Tuning a nanobody against a tetratricopeptide repeat protein

The target is a tetratricopeptide repeat protein from the spotted fever group, possibly a single domain of it.

Target sequence: MFNKQPESVANDFEKELAECDKTIKQNPSDADSYIGYGFRLRILGLRFPEKYELALEAYNKAIEFNPNDAKAYFYKGLALDALQEYEEAI

Starting nanobody, numbered sequentially along the chain: QVQLVESGGGLVQAGDSLRLSCAASGRTYGISSMGWFRQAPGKERERVASIQLVPVITDYADSVKGRFTISRDNAKRTLYLQMNTLKPEDTAVYYCAALTSDKTRYWGQGTQVTVSS

All structures and binding outcomes here are computed predictions rather than measurements.

1. How should a binder changing Tyr29 to Phe and Ser101 to Tyr rank against the starting design, our first baseline? Result: Below it in predicted binding. Phe29 in CDR1 keeps the target's Glu53, Leu56 and Leu83 but loses Leu80. Tyr101 in CDR3 adds a hydrogen bond to the backbone of target Asn60, which apparently does not compensate.

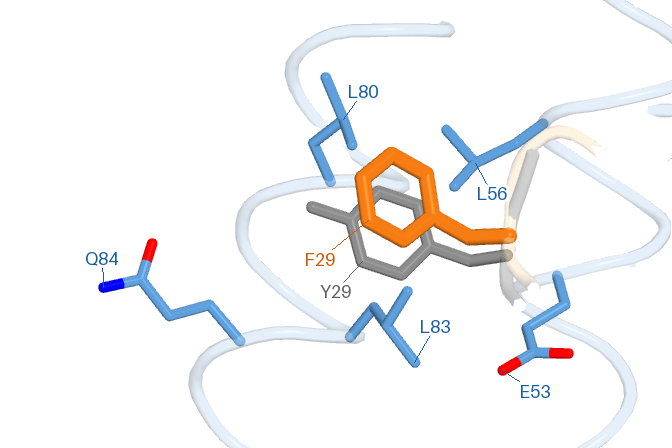
Tyr29 to Phe near target Glu53, Leu56, Leu80 and Leu83, with the old side chain gray, the new one orange and target residues blue. In every panel, a dashed line is a polar contact in that particular model; the text goes by what most predictions agree on, which may be fewer bonds.

2. Does changing Ser32 to Leu and Val54 to Pro compromise binding? Result: Yes, severely, in the prediction. Baseline Val54 in CDR2 nestles against target Tyr37, Leu54, Glu57 and Ala58, while Ser32 in CDR1 only grazes Glu57. The variant cannot be placed reliably, so distortion of the loop by proline is only a guess.

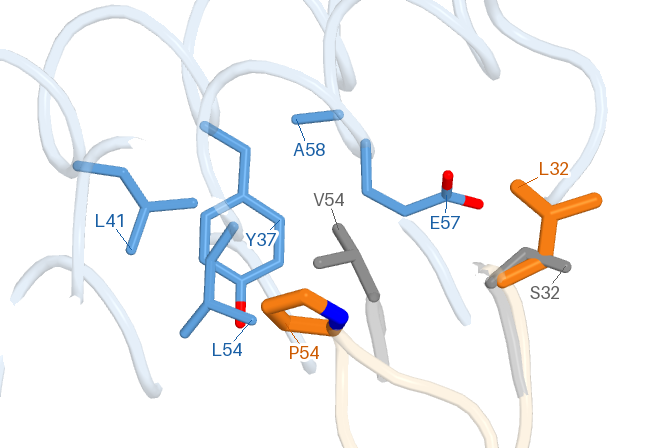
Val54 to Pro and Ser32 to Leu, overlaid on the baseline pose near target Tyr37, Leu54, Glu57 and Ala58.

3. Is changing Thr28 to Val and Leu53 to Ser likely to harm binding? Result: No, a large benefit is predicted, and this becomes the baseline. Binder position 53 trades contact with target Leu54 for a hydrogen bond to Glu57, while position 28 gives up its bond to target Glu53. Binder Tyr29 now bonds to target Glu87, and its backbone and that of Gly30 bond to target Asn60. The loops seem to settle differently, though neither change can be credited alone.

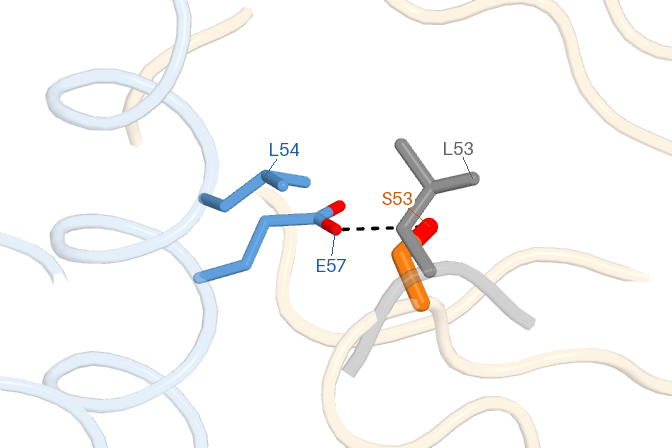
Leu53 to Ser beside target Leu54 and Glu57.

4. With Ile31 to Leu and Val54 to Ile, does the binder hold on as well as before? Result: No, its modelled hold is far weaker. Ile54 gains target Tyr34 but loses Leu41 and Leu54, and binder positions 29 to 31 lose their backbone bonds to target Asn60. Even conservative changes in shape appear able to unseat CDR1.

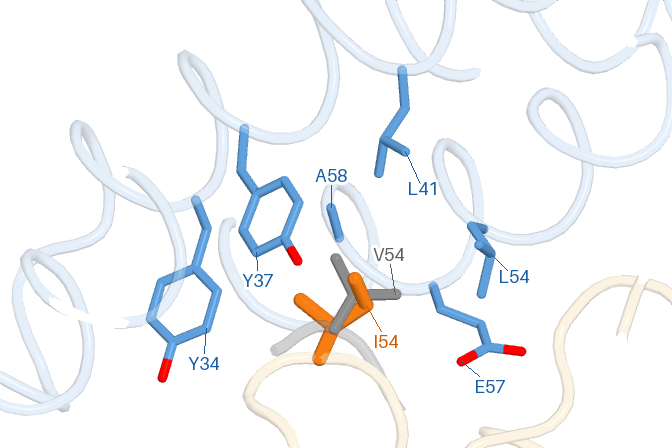
Val54 to Ile among target Tyr34, Tyr37, Leu41, Leu54 and Ala58.

5. True or false: a variant with Gly30 to Ala and Ile57 to Arg binds about as well as the baseline? Result: False; predicted binding is far worse. Ala30 keeps the backbone bond to target Asn60. Ile57 in CDR2 rests against target Lys25, whereas Arg57 merely brushes Pro28, and binder Pro55 also leaves Lys25. Repulsion between arginine and that lysine may contribute.

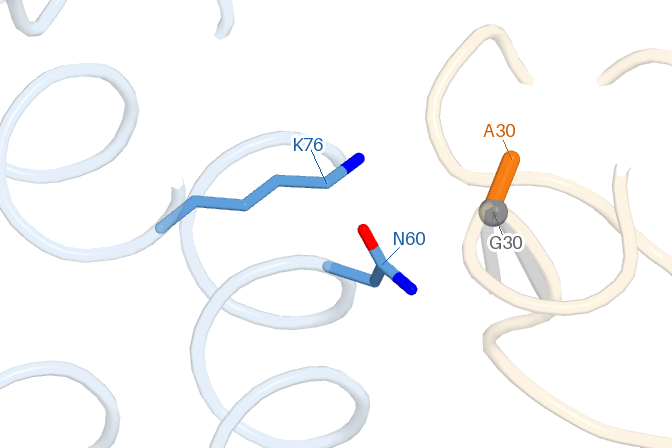
Gly30 to Ala near target Asn60 and Lys76.

6. Where should Val56 to Asp with Leu99 to Lys rank against the baseline? Result: Far below it in computed binding. Both original residues lie at the fringe of the interface. Asp56 gains a backbone bond to target Asp21 and Lys99 a salt bridge to target Glu64, but binder Ser53 loses its bond to target Glu57. That loss, or placing an acid near Asp21, may outweigh the gains.

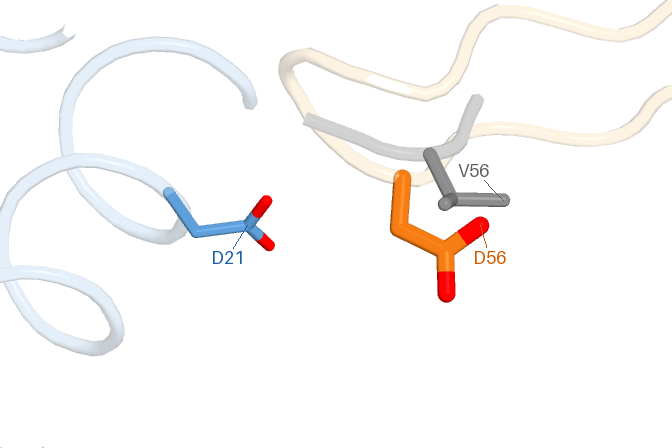
Val56 to Asp beside target Asp21.

7. Is binding compromised by Tyr29 to Leu and Pro55 to Ser? Result: Yes, it is predicted to fall sharply. Baseline Tyr29 lies against target Glu53, Leu56, Leu80 and Leu83 and bonds to Glu87, while Pro55 in CDR2 fits against target Asp21, Ile24, Lys25 and Tyr37. No dependable complex emerges, perhaps because both patches are disturbed together.

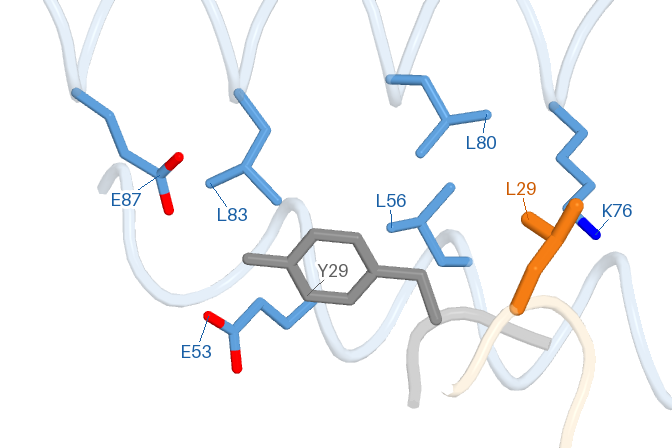
Tyr29 to Leu, overlaid on the baseline pose near target Leu56, Leu80, Leu83 and Glu87.

8. Is Tyr29 to Leu likely to be harmful when paired with Pro55 to Arg? Result: Yes, the expected harm is large. Leucine cannot reproduce tyrosine's bond to target Glu87, and arginine would bring bulk and positive charge where proline meets target Lys25. The variant's position is too uncertain to check either idea.

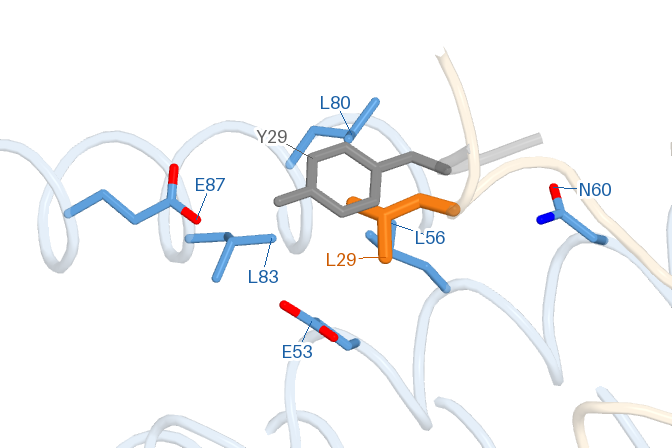
Tyr29 to Leu, superimposed on the baseline pose near target Glu53, Leu56, Asn60 and Glu87.

9. After Tyr29 to Thr and Ser32 to Asp, is the binder's grip as good as before? Result: No, it is modelled as much weaker. Short Thr29 retains only target Leu56. Baseline Ser32 touches target Asn60 and Lys61 and bonds to Glu64, whereas Asp32 scarcely reaches Lys61, plausibly repelled by Glu64. The CDR1 backbone bonds to Asn60 also disappear.

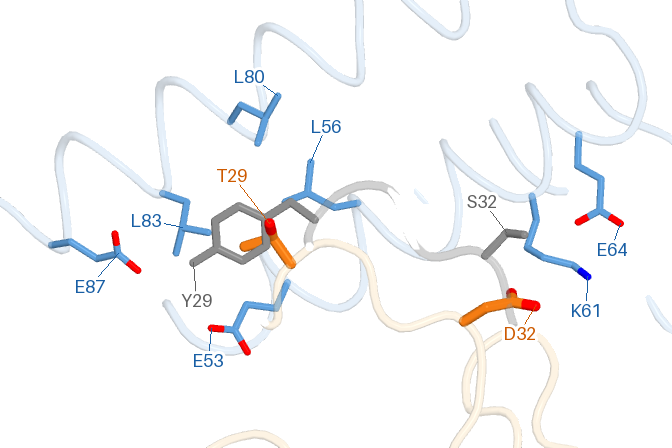
Tyr29 to Thr and Ser32 to Asp with target Leu56, Lys61, Glu64 and Glu87.

10. True or false: Tyr29 to Trp with Ser32 to Asp leaves binding about equal to the baseline's? Result: False; computed binding is far worse. Tryptophan may be too broad for tyrosine's place among the target's leucines, and aspartate again replaces a hydrogen bond donor facing target Glu64. Without a trustworthy pose, contacts cannot settle the cause.

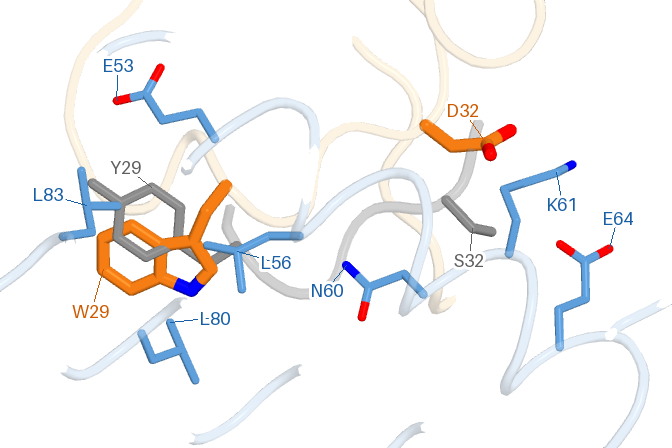
Tyr29 to Trp and Ser32 to Asp with target Leu56, Asn60, Glu64 and Leu80.

11. How should Ser53 to Phe with Val54 to Ile rank against the baseline? Result: Far lower in predicted binding. Phe53 touches target Leu54 instead of bonding to Glu57, much as the binder's original Leu53 does. Ile54 again shifts toward target Tyr34, and CDR1 loses its backbone bonds to target Asn60. Trial 4 shares these last two effects, which casts suspicion on Ile54 without isolating it.

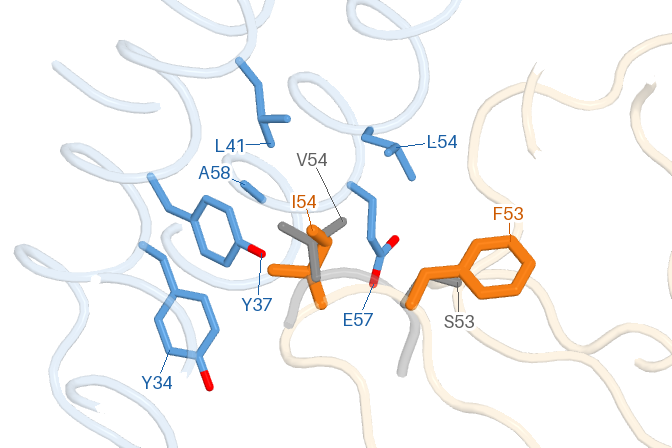
Ser53 to Phe and Val54 to Ile among target Tyr34, Tyr37, Leu54 and Glu57.

12. Do Tyr29 to Ile and Pro55 to Leu compromise binding? Result: Yes, heavily, according to the model. Isoleucine has no polar tip for target Glu87, and leucine lacks the compact ring that sits against target Ile24 and Tyr37. The new contacts are unresolved, but hydrophobicity alone seems insufficient for this pair of positions.

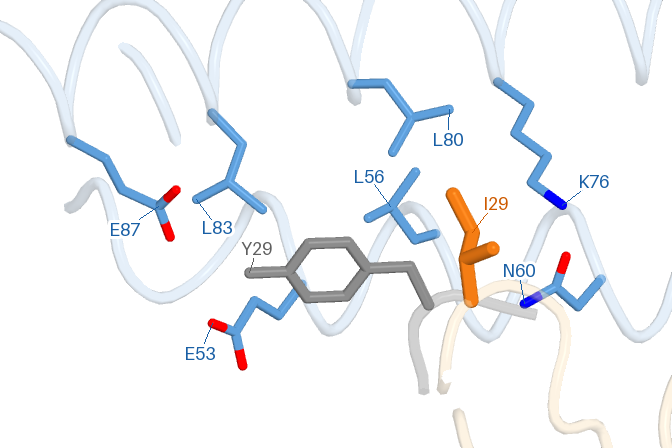
Tyr29 to Ile, overlaid on the baseline pose near target Glu53, Leu56, Leu80 and Glu87.

13. Are Pro55 to Val and Val56 to Phe likely to hurt binding? Result: Yes, a large loss is predicted. Val55 keeps target Asp21, Ile24 and Tyr37 but not Lys25, and Phe56 finds no lasting partner where valine skims that lysine. Farther off, binder Tyr29 loses target Glu53, Leu83 and Glu87, the last now pairing with binder Arg27. A disturbance in CDR2 seems to spread to CDR1.

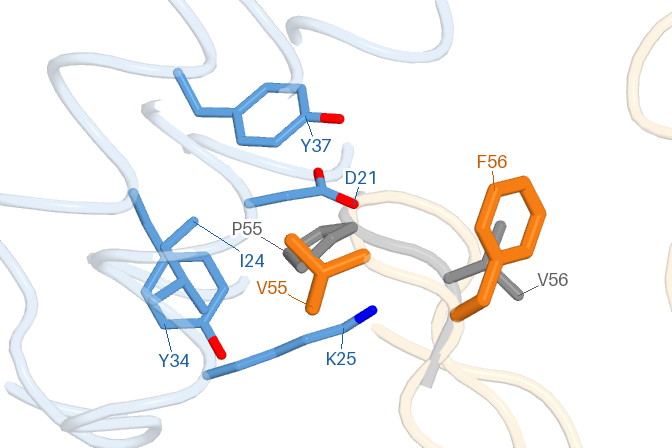
Pro55 to Val and Val56 to Phe near target Asp21, Ile24, Lys25 and Tyr37.

14. With Ser53 to Asp and Pro55 to Val, does the binder hold the target as well as before? Result: No, it is expected to hold far less well. Aspartate would put a negative charge where serine bonds to target Glu57, and valine removes proline's restraint on the loop. These remain inferences, since the variant has no clear binding orientation.

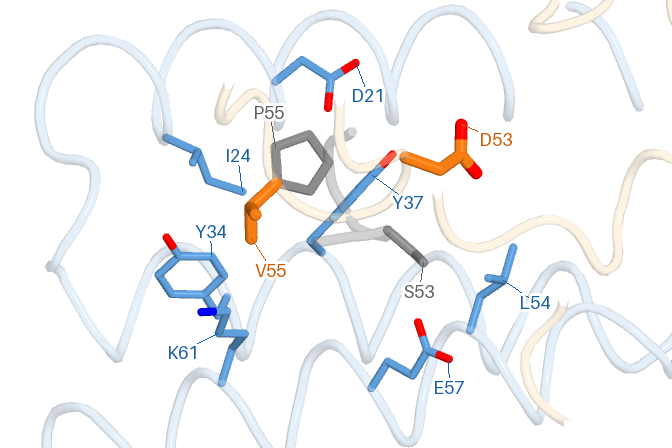
Ser53 to Asp and Pro55 to Val near target Ile24, Tyr37, Leu54 and Glu57.

15. True or false: Gly30 to Arg with Leu99 to Phe roughly matches the baseline? Result: False; predicted binding is worse. Arg30 preserves the backbone bond to target Asn60 but brings a possibly unfavorable positive charge near target Lys76. In CDR3, Phe99 loses leucine's faint touch on target Glu64, and binder Lys103 also leaves that residue.

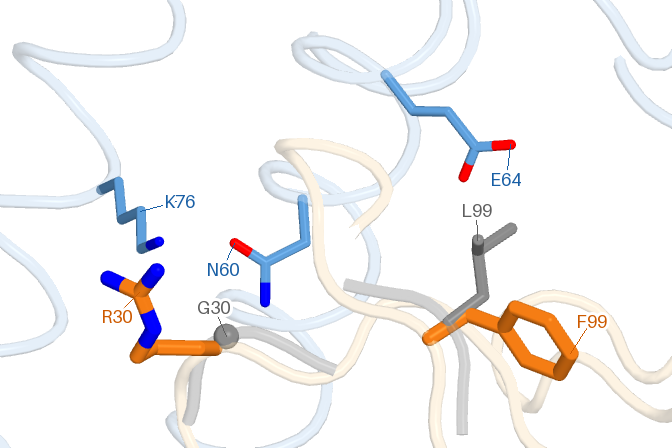
Gly30 to Arg and Leu99 to Phe with target Asn60, Glu64 and Lys76.

16. Where should Tyr29 to Arg with Gly30 to Asp rank against the baseline? Result: Above it in predicted binding, so both changes are carried forward. Arg29 forms salt bridges with target Glu53 and Glu87 and still lies along Leu56 and Leu80, though it gives up Leu83. Asp30 adds a salt bridge to target Lys76, and both residues keep their backbone bonds to target Asn60. The pair probably helps by matching local charges without displacing the loop.

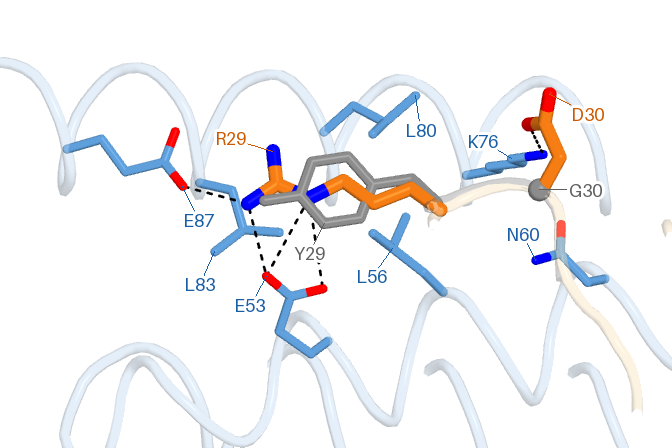
Tyr29 to Arg and Gly30 to Asp with target Glu53, Asn60, Lys76 and Glu87.

17. Does changing Asp30 to Gly and Gln52 to Arg compromise binding? Result: Yes, modelled binding drops steeply, and no reliable pose is found. Glycine cannot form the salt bridge to target Lys76, and arginine replaces a CDR2 glutamine that bonds to target Tyr34 and Lys61. Since earlier baselines tolerate Gly30, arginine facing Lys61 is the likelier problem, though it is not tested alone.

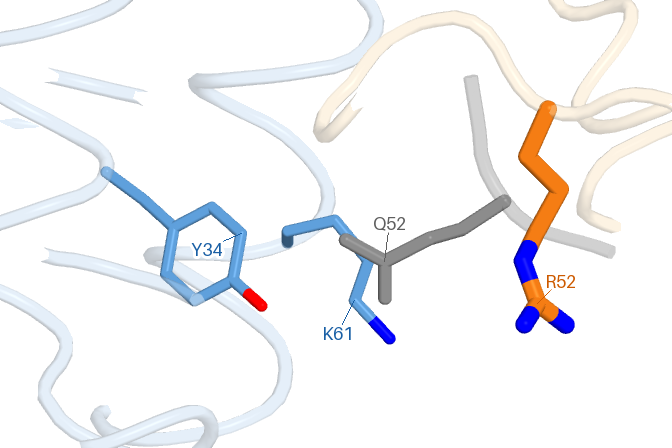
Gln52 to Arg beside target Tyr34 and Lys61.

The best design comes from trial 16 and is predicted to bind far better than the start. It carries Thr28 to Val, Tyr29 to Arg, Gly30 to Asp and Leu53 to Ser.

Final sequence: QVQLVESGGGLVQAGDSLRLSCAASGRVRDISSMGWFRQAPGKERERVASIQSVPVITDYADSVKGRFTISRDNAKRTLYLQMNTLKPEDTAVYYCAALTSDKTRYWGQGTQVTVSS

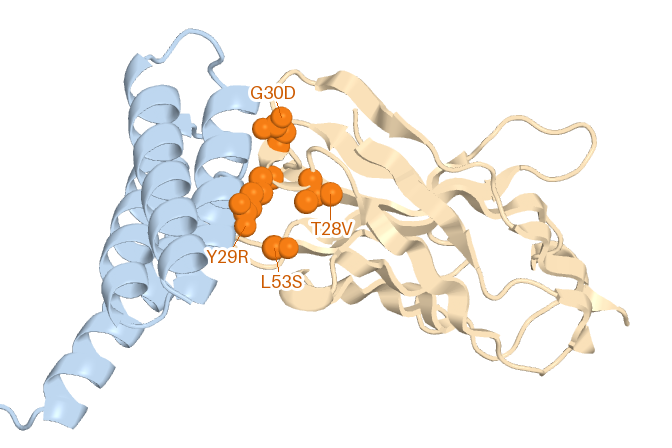
The final complex, with the target pale blue, the binder pale orange and side chains that differ from the start as orange spheres.

The predictions favor a CDR1 whose backbone at positions 29 to 31 bonds to target Asn60, with side chains that complement the surrounding helices. That means a long, positive Arg29 reaching past leucines to target Glu53 and Glu87, an acidic Asp30 facing target Lys76, and a small donor, Ser32, for target Glu64.

In CDR2, they favor neutral, polar Gln52 and Ser53 for target Tyr34, Lys61 and Glu57, compact Val54 and Pro55 around target Tyr37, and nonpolar Ile57 against target Lys25. Framework Arg72 and Arg77 add salt bridges to target Glu57 and Glu53, while Ser101 and Lys103 in CDR3 rest on target Asn60, Ile63 and Glu64.

Because changes come in pairs, individual preferences remain inferences. Still, the predictions argue against reshaping binder Val54 or Pro55, shortening residue 29, setting like charges face to face, or gaining peripheral contacts at the cost of the bonds to target Asn60 and Glu57.